Biochemist: Which surface does this minibinder cover on our target, an Orc1-like AAA ATPase domain-containing protein from Ustilaginomycotina?

Target: MSGASSNLTERMDLPGHEQTRQFVQQTGAATFTLDGERGTGKSQLCAQQADGRFTCVEIALEAKSLFSTMQSLNFFCTLPQDPAKTHINCQRIPSS

Starting binder: NGGERRRREALENARLAELLEFQQAEAELISIETLKSLIRLYRRLAREHRRAGSTKWLIAQFAETAKVKKRVRRRKMREAAAAQ

Predicted starting complex, target first:
Amino acid sequence: MSGASSNLTERMDLPGHEQTRQFVQQTGAATFTLDGERGTGKSQLCAQQADGRFTCVEIALEAKSLFSTMQSLNFFCTLPQDPAKTHINCQRIPSS
Amino acid sequence: NGGERRRREALENARLAELLEFQQAEAELISIETLKSLIRLYRRLAREHRRAGSTKWLIAQFAETAKVKKRVRRRKMREAAAAQ
């Protein structure tokens, strides 16, 4: 247990931000999906590989925080075309 | 058929509202200069997708995001000026 937090969730903000950065760097993927239930303090981040396979990790961030982290890493994040889907798509912004 | 359309539009509106909440929260964390660049990017994406005939749903996501970021940038500029 990493010690008492003042909030009621088991959020790990700083480690989750760095974990996200490392996952994005290690996978090198241009497309990710993120999904997290509000209030749980955690989300799933999945890298979409070129062959269509997914590599997923659990990140100790609320979906809103993970969204901000992904956009800070040069991605833009959009909703899927089907509004019944709960995930968000994040695509790397082309560098030129 | 009208009921099915209203259900889909309600889902779309709820999801868009959640996206814009996320975009607002992110915009609060970034600089006035970065916001200016992002506003231009999202406006360009909306125009490109509109020209390409993309769904109104996708176009709205980009156009509304640009509006949220512009609103936040304007407020940040006012606060920076008042702090001088």

Structural biologist: Mainly the target's helical face from A63 to Q71, the strand carrying F76 and T78, and the loop from L79 to H87. All structures and binding outcomes here are computed, not measured. Each step is compared with the baseline, the best design so far.

Biochemist: Tell me if R15→Y with F62→M compromises predicted binding.

Structural biologist: Yes, severely. In the baseline, helix 1's R15 hydrogen-bonds to the target backbone at K85, T86 and H87, while helix 3's F62 rests on target F76 and T78. The variant has no reliable placement, so either loss could matter.

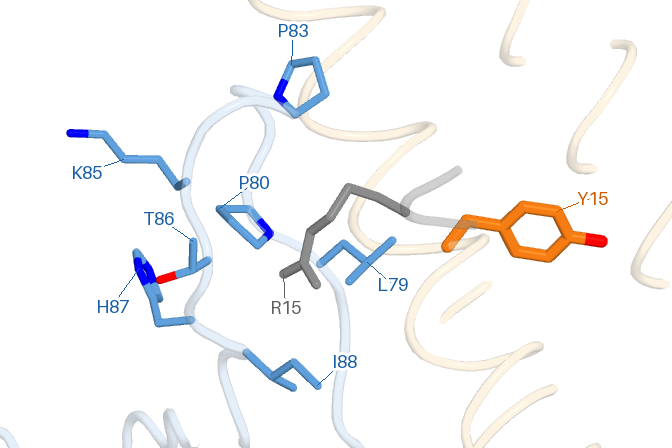
R15→Y overlaid on the baseline pose near target P83 and T86, with the old side chain gray, the new orange and target residues blue. Each close-up shows one of several predicted models, with close polar atoms joined by dashes; the discussion ignores those that don't recur across predictions.

Biochemist: Would E26→F with A46→I be predicted to bind better or worse?

Structural biologist: Far worse. E26, in helix 1, hydrogen-bonds to target Q71, while A46, in helix 2, makes no lasting target contact. The variant's position is too uncertain to explain the drop.

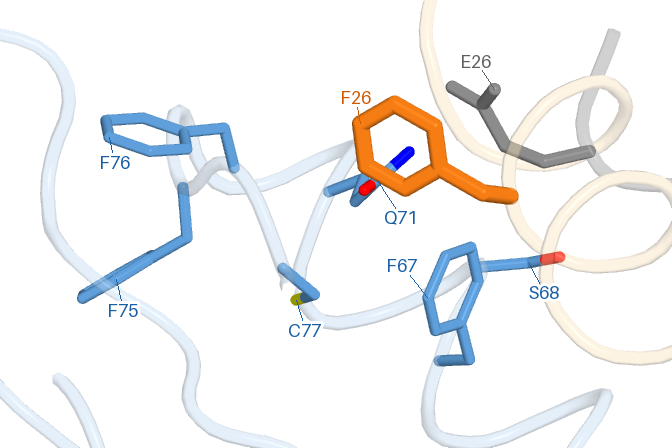
E26→F overlaid on the baseline pose near target F67, S68 and Q71.

Biochemist: Is E26→F with T55→S a stronger binder in the predictions?

Structural biologist: Yes, stronger, and it becomes the baseline. F26 trades the hydrogen bond for packing across target S68, Q71 and S72, and the binder's loop residue S55 grazes target Q81. Since F26 appears in both variants, I suspect the bulkier I46 caused the previous drop, though S55 may also help here.

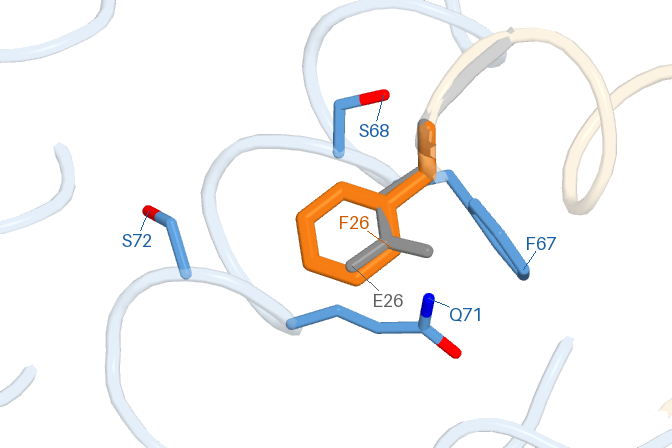
E26→F beside target S68, Q71 and S72.

Biochemist: Does F26→K with Q61→Y compromise modelled binding?

Structural biologist: Yes, badly, and no dependable pose emerges. Lysine puts charge where a ring lay against the target helix. In helix 3, tyrosine may be unable to reproduce Q61's hydrogen bond to the backbone of target L79.

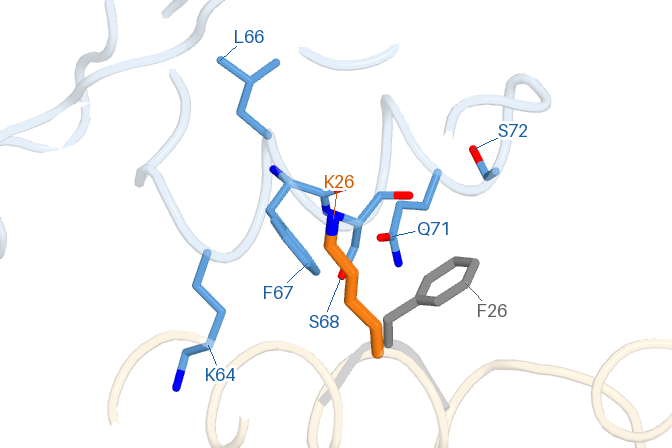
F26→K overlaid on the baseline pose near target S68, Q71 and S72.

Biochemist: Would E18→H with F26→D do better or worse?

Structural biologist: Neither; predicted binding is about the same, so the baseline stays. In helix 1, H18 gives up a salt bridge to target R38, and D26 retains only target S68. New contacts, including binder I30 against target Q71, may compensate.

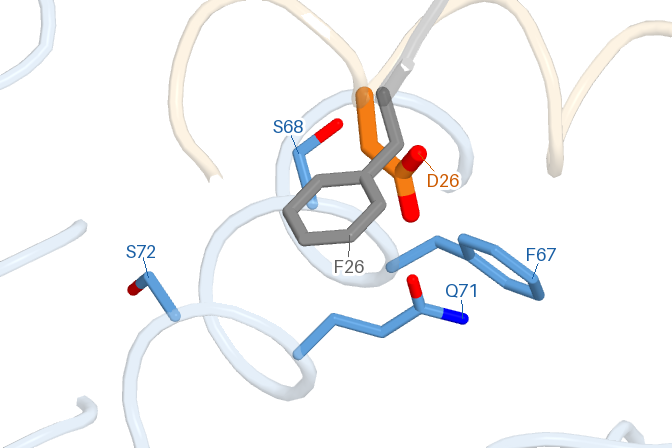
F26→D beside target S68, Q71 and S72.

Biochemist: Is R15→E with Q61→E expected to bind more strongly?

Structural biologist: No, far more weakly, with no trustworthy pose. Both original side chains can donate hydrogen bonds to the target loop's backbone carbonyls. Glutamate normally cannot, which plausibly explains the loss.

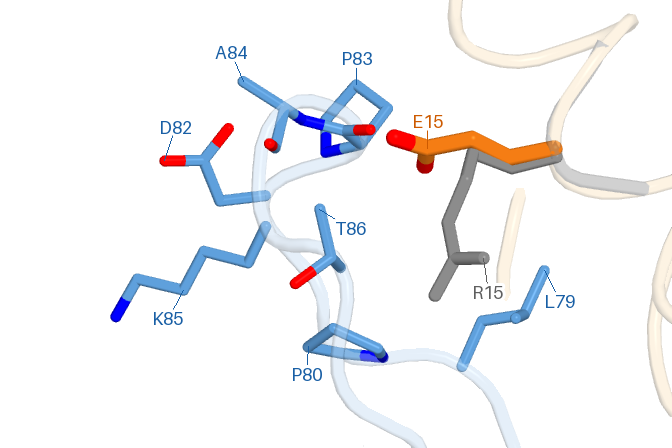
R15→E overlaid on the baseline pose near target P83, K85 and T86.

Biochemist: Tell me if E12→D, A25→F and W57→F together compromise binding.

Structural biologist: They don't; they strengthen it in the predictions, and all carry forward. In helix 1, the shorter D12 only skims target P83, while F25 offers target K64 a broader surface than alanine. In helix 3, F57 keeps only target L79 from tryptophan's wider footprint. Binder S55 now hydrogen-bonds to target Q81, and binder L58 meets target T78. No single edit can take the credit.

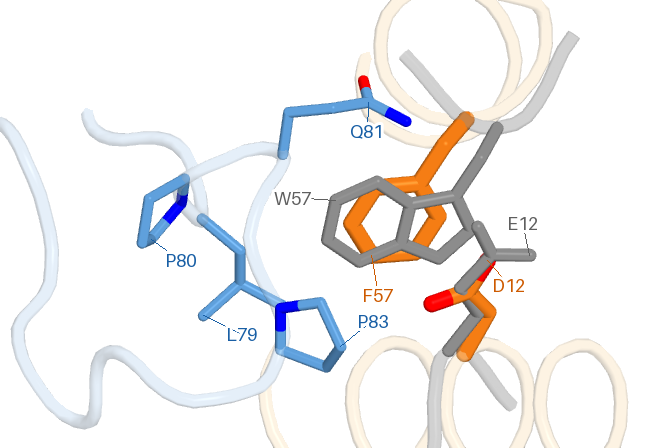
W57→F and E12→D beside target L79, P80, Q81 and P83.

Biochemist: Would L29→Y with F62→V be modelled as binding better or worse?

Structural biologist: Worse. Y29, in helix 1, loses leucine's faint target contacts, and V62 keeps target F76 but loses T78. Valine may be too short to span that strand.

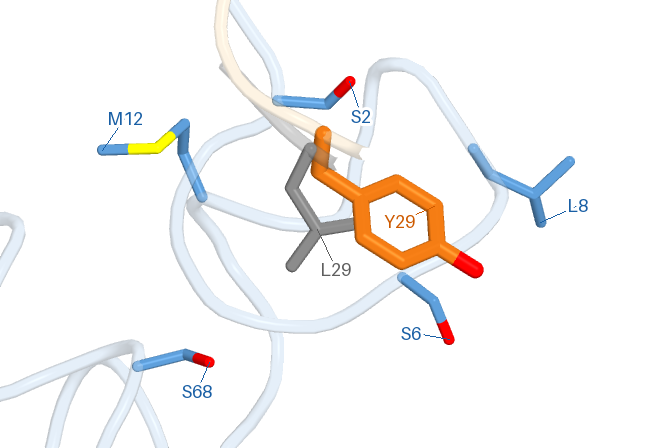
L29→Y near target L8, M12 and S68.

Biochemist: Is F25→Y with F62→K a stronger predicted binder?

Structural biologist: No, much weaker, and it cannot be placed reliably. Tyrosine adds a hydroxyl to the ring that lay on target K64, while lysine brings charge to the site facing target F76. The latter seems more disruptive, but neither is tested alone.

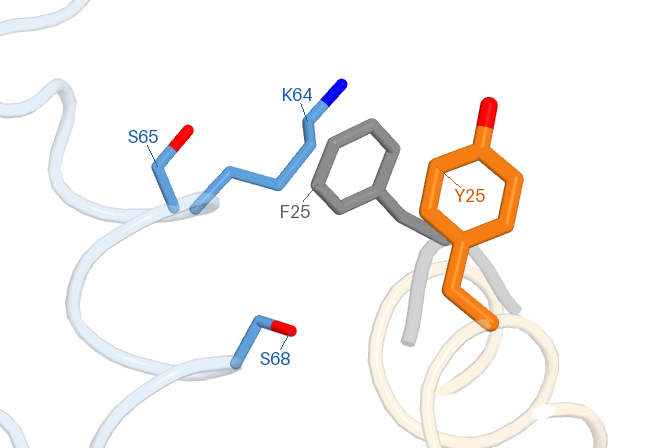
F25→Y near target K64, S65 and S68.

Biochemist: Does R7→L with S55→P compromise computed binding?

Structural biologist: Yes, greatly. Position 7, in helix 1, has no stable target contact either way. P55 still touches target Q81 but lacks serine's hydrogen bond, and its rigidity may distort the binder's loop.

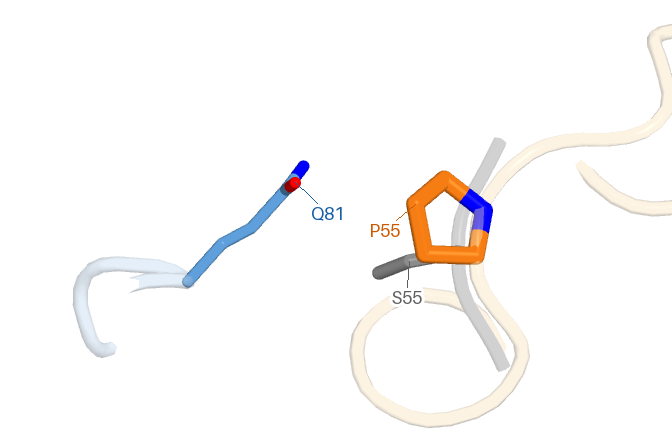
S55→P beside target Q81.

Biochemist: Would S55→I with L58→Q fare better or worse?

Structural biologist: Far worse in predicted binding, with no convincing pose. Isoleucine removes the hydroxyl that bonded to target Q81, and glutamine puts a polar group where helix 3 packed against target T78. Either could be responsible.

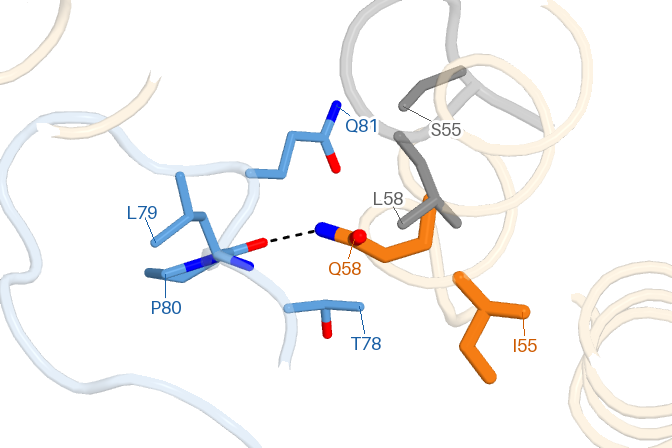
L58→Q and S55→I near target T78 and Q81.

Biochemist: Do D12→R, F57→I and Q61→P make a stronger binder?

Structural biologist: No, it is predicted to be far weaker. R12 packs against target P83, but I57 loses target L79, and P61 loses the hydrogen bond to that residue's backbone. Proline may also disrupt helix 3.

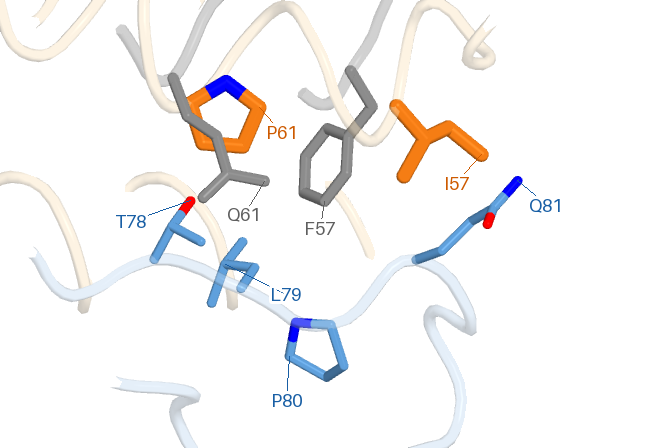
Q61→P and F57→I beside target T78, L79 and Q81.

Biochemist: Tell me if D12→E with L45→F compromises binding.

Structural biologist: It doesn't; predicted binding strengthens, and this becomes the baseline. The restored E12 reaches target P83 again, and binder R15 regains its backbone bonds to target K85 and T86. In helix 2, F45 meets target F76 as leucine did, perhaps fitting better ring against ring. Their contributions cannot be separated.

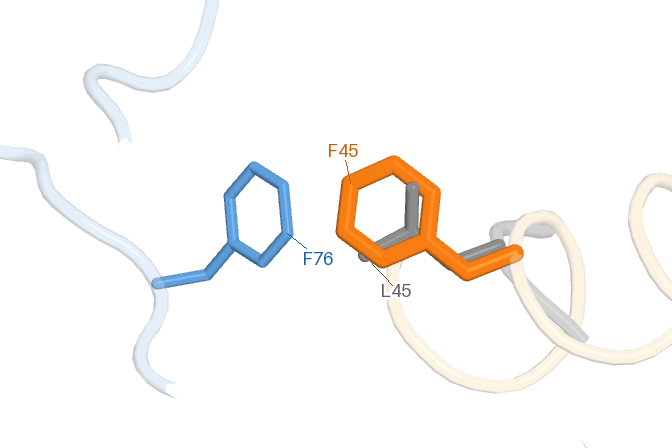
L45→F beside target F76.

Biochemist: Would L11→Y with Q23→F be expected to bind better or worse?

Structural biologist: Far worse. Both sit in helix 1. Y11 gains a backbone hydrogen bond to target K85 but loses A84. F23 packs against target F67 and Q71 but cannot hydrogen-bond to Q71, and binder F26 slips off target S72. The larger rings may unsettle the fit.

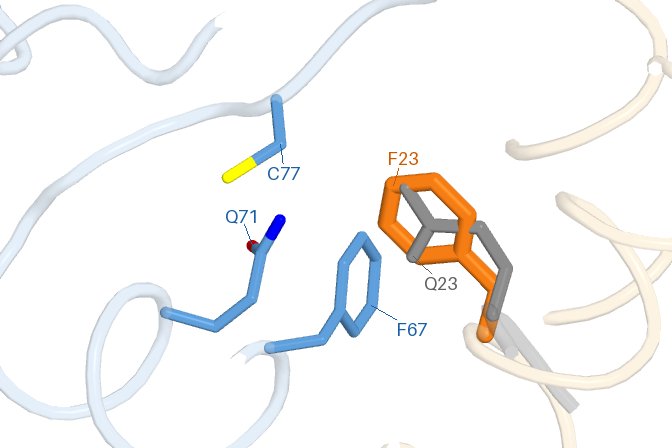
Q23→F beside target F67, Q71 and C77.

Biochemist: Is R8→K with Y42→T stronger in modelled binding?

Structural biologist: No, about equivalent, so neither is kept. K8, in helix 1, stays on target P83 but loses a backbone bond to Q81. T42, in helix 2, exchanges a hydrogen bond to target Q71 for packing on F76. Those bonds appear replaceable.

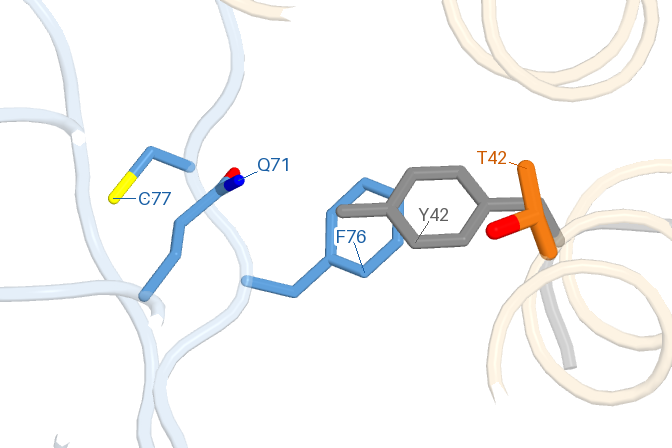
Y42→T beside target Q71, F76 and C77.

Biochemist: Do F25→H, E28→S and Q61→M compromise predicted binding?

Structural biologist: Yes, they do. In helix 1, H25 loses target N7 but hydrogen-bonds to S65, and the previously unengaged position 28 bonds to target E10. M61 packs against target T78 and L79 without the backbone bond, and binder S55 loses its bond to target Q81. The losses apparently outweigh the gains.

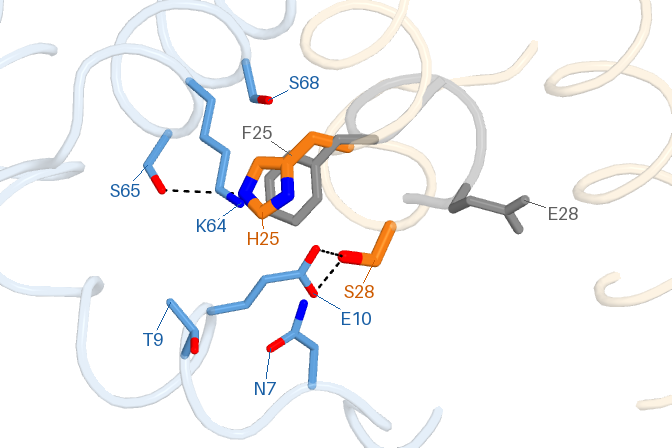
F25→H and E28→S beside target N7, E10, K64 and S65.

Biochemist: Which design is best overall?

Structural biologist: The one carrying A25→F, E26→F, L45→F, T55→S and W57→F. It is predicted to bind far better than the start, with a confidently modelled interface.

Final binder: NGGERRRREALENARLAELLEFQQFFAELISIETLKSLIRLYRRFAREHRRAGSSKFLIAQFAETAKVKKRVRRRKMREAAAAQ

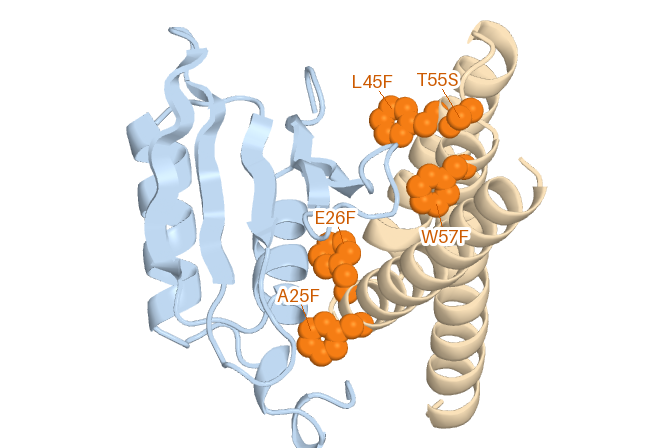
The final complex, with the target pale blue, the binder pale orange and side chains differing from the start as orange spheres.

Biochemist: So what does this target want from a binder?

Structural biologist: Along the target loop, the predictions favor hydrogen-bond donors: binder R15 and Q61 for its backbone, and S55 for target Q81, with binder L11 and E12 packing around target P83. Over the target helix they favor the binder's aromatic F22, F25 and F26, alongside Q23 bonding to target Q71 and E21 pairing with target R38 and K64. Over the strand, they favor the binder's hydrophobic F45, L58 and F62, with F57 on neighbouring target L79.

They disfavor replacing binder R15, Q23, S55 or Q61, giving up the ring at 62, or placing proline at 55 or 61, while positions 8, 18 and 42 look more forgiving. Because the edits always come in combination, each preference remains an inference.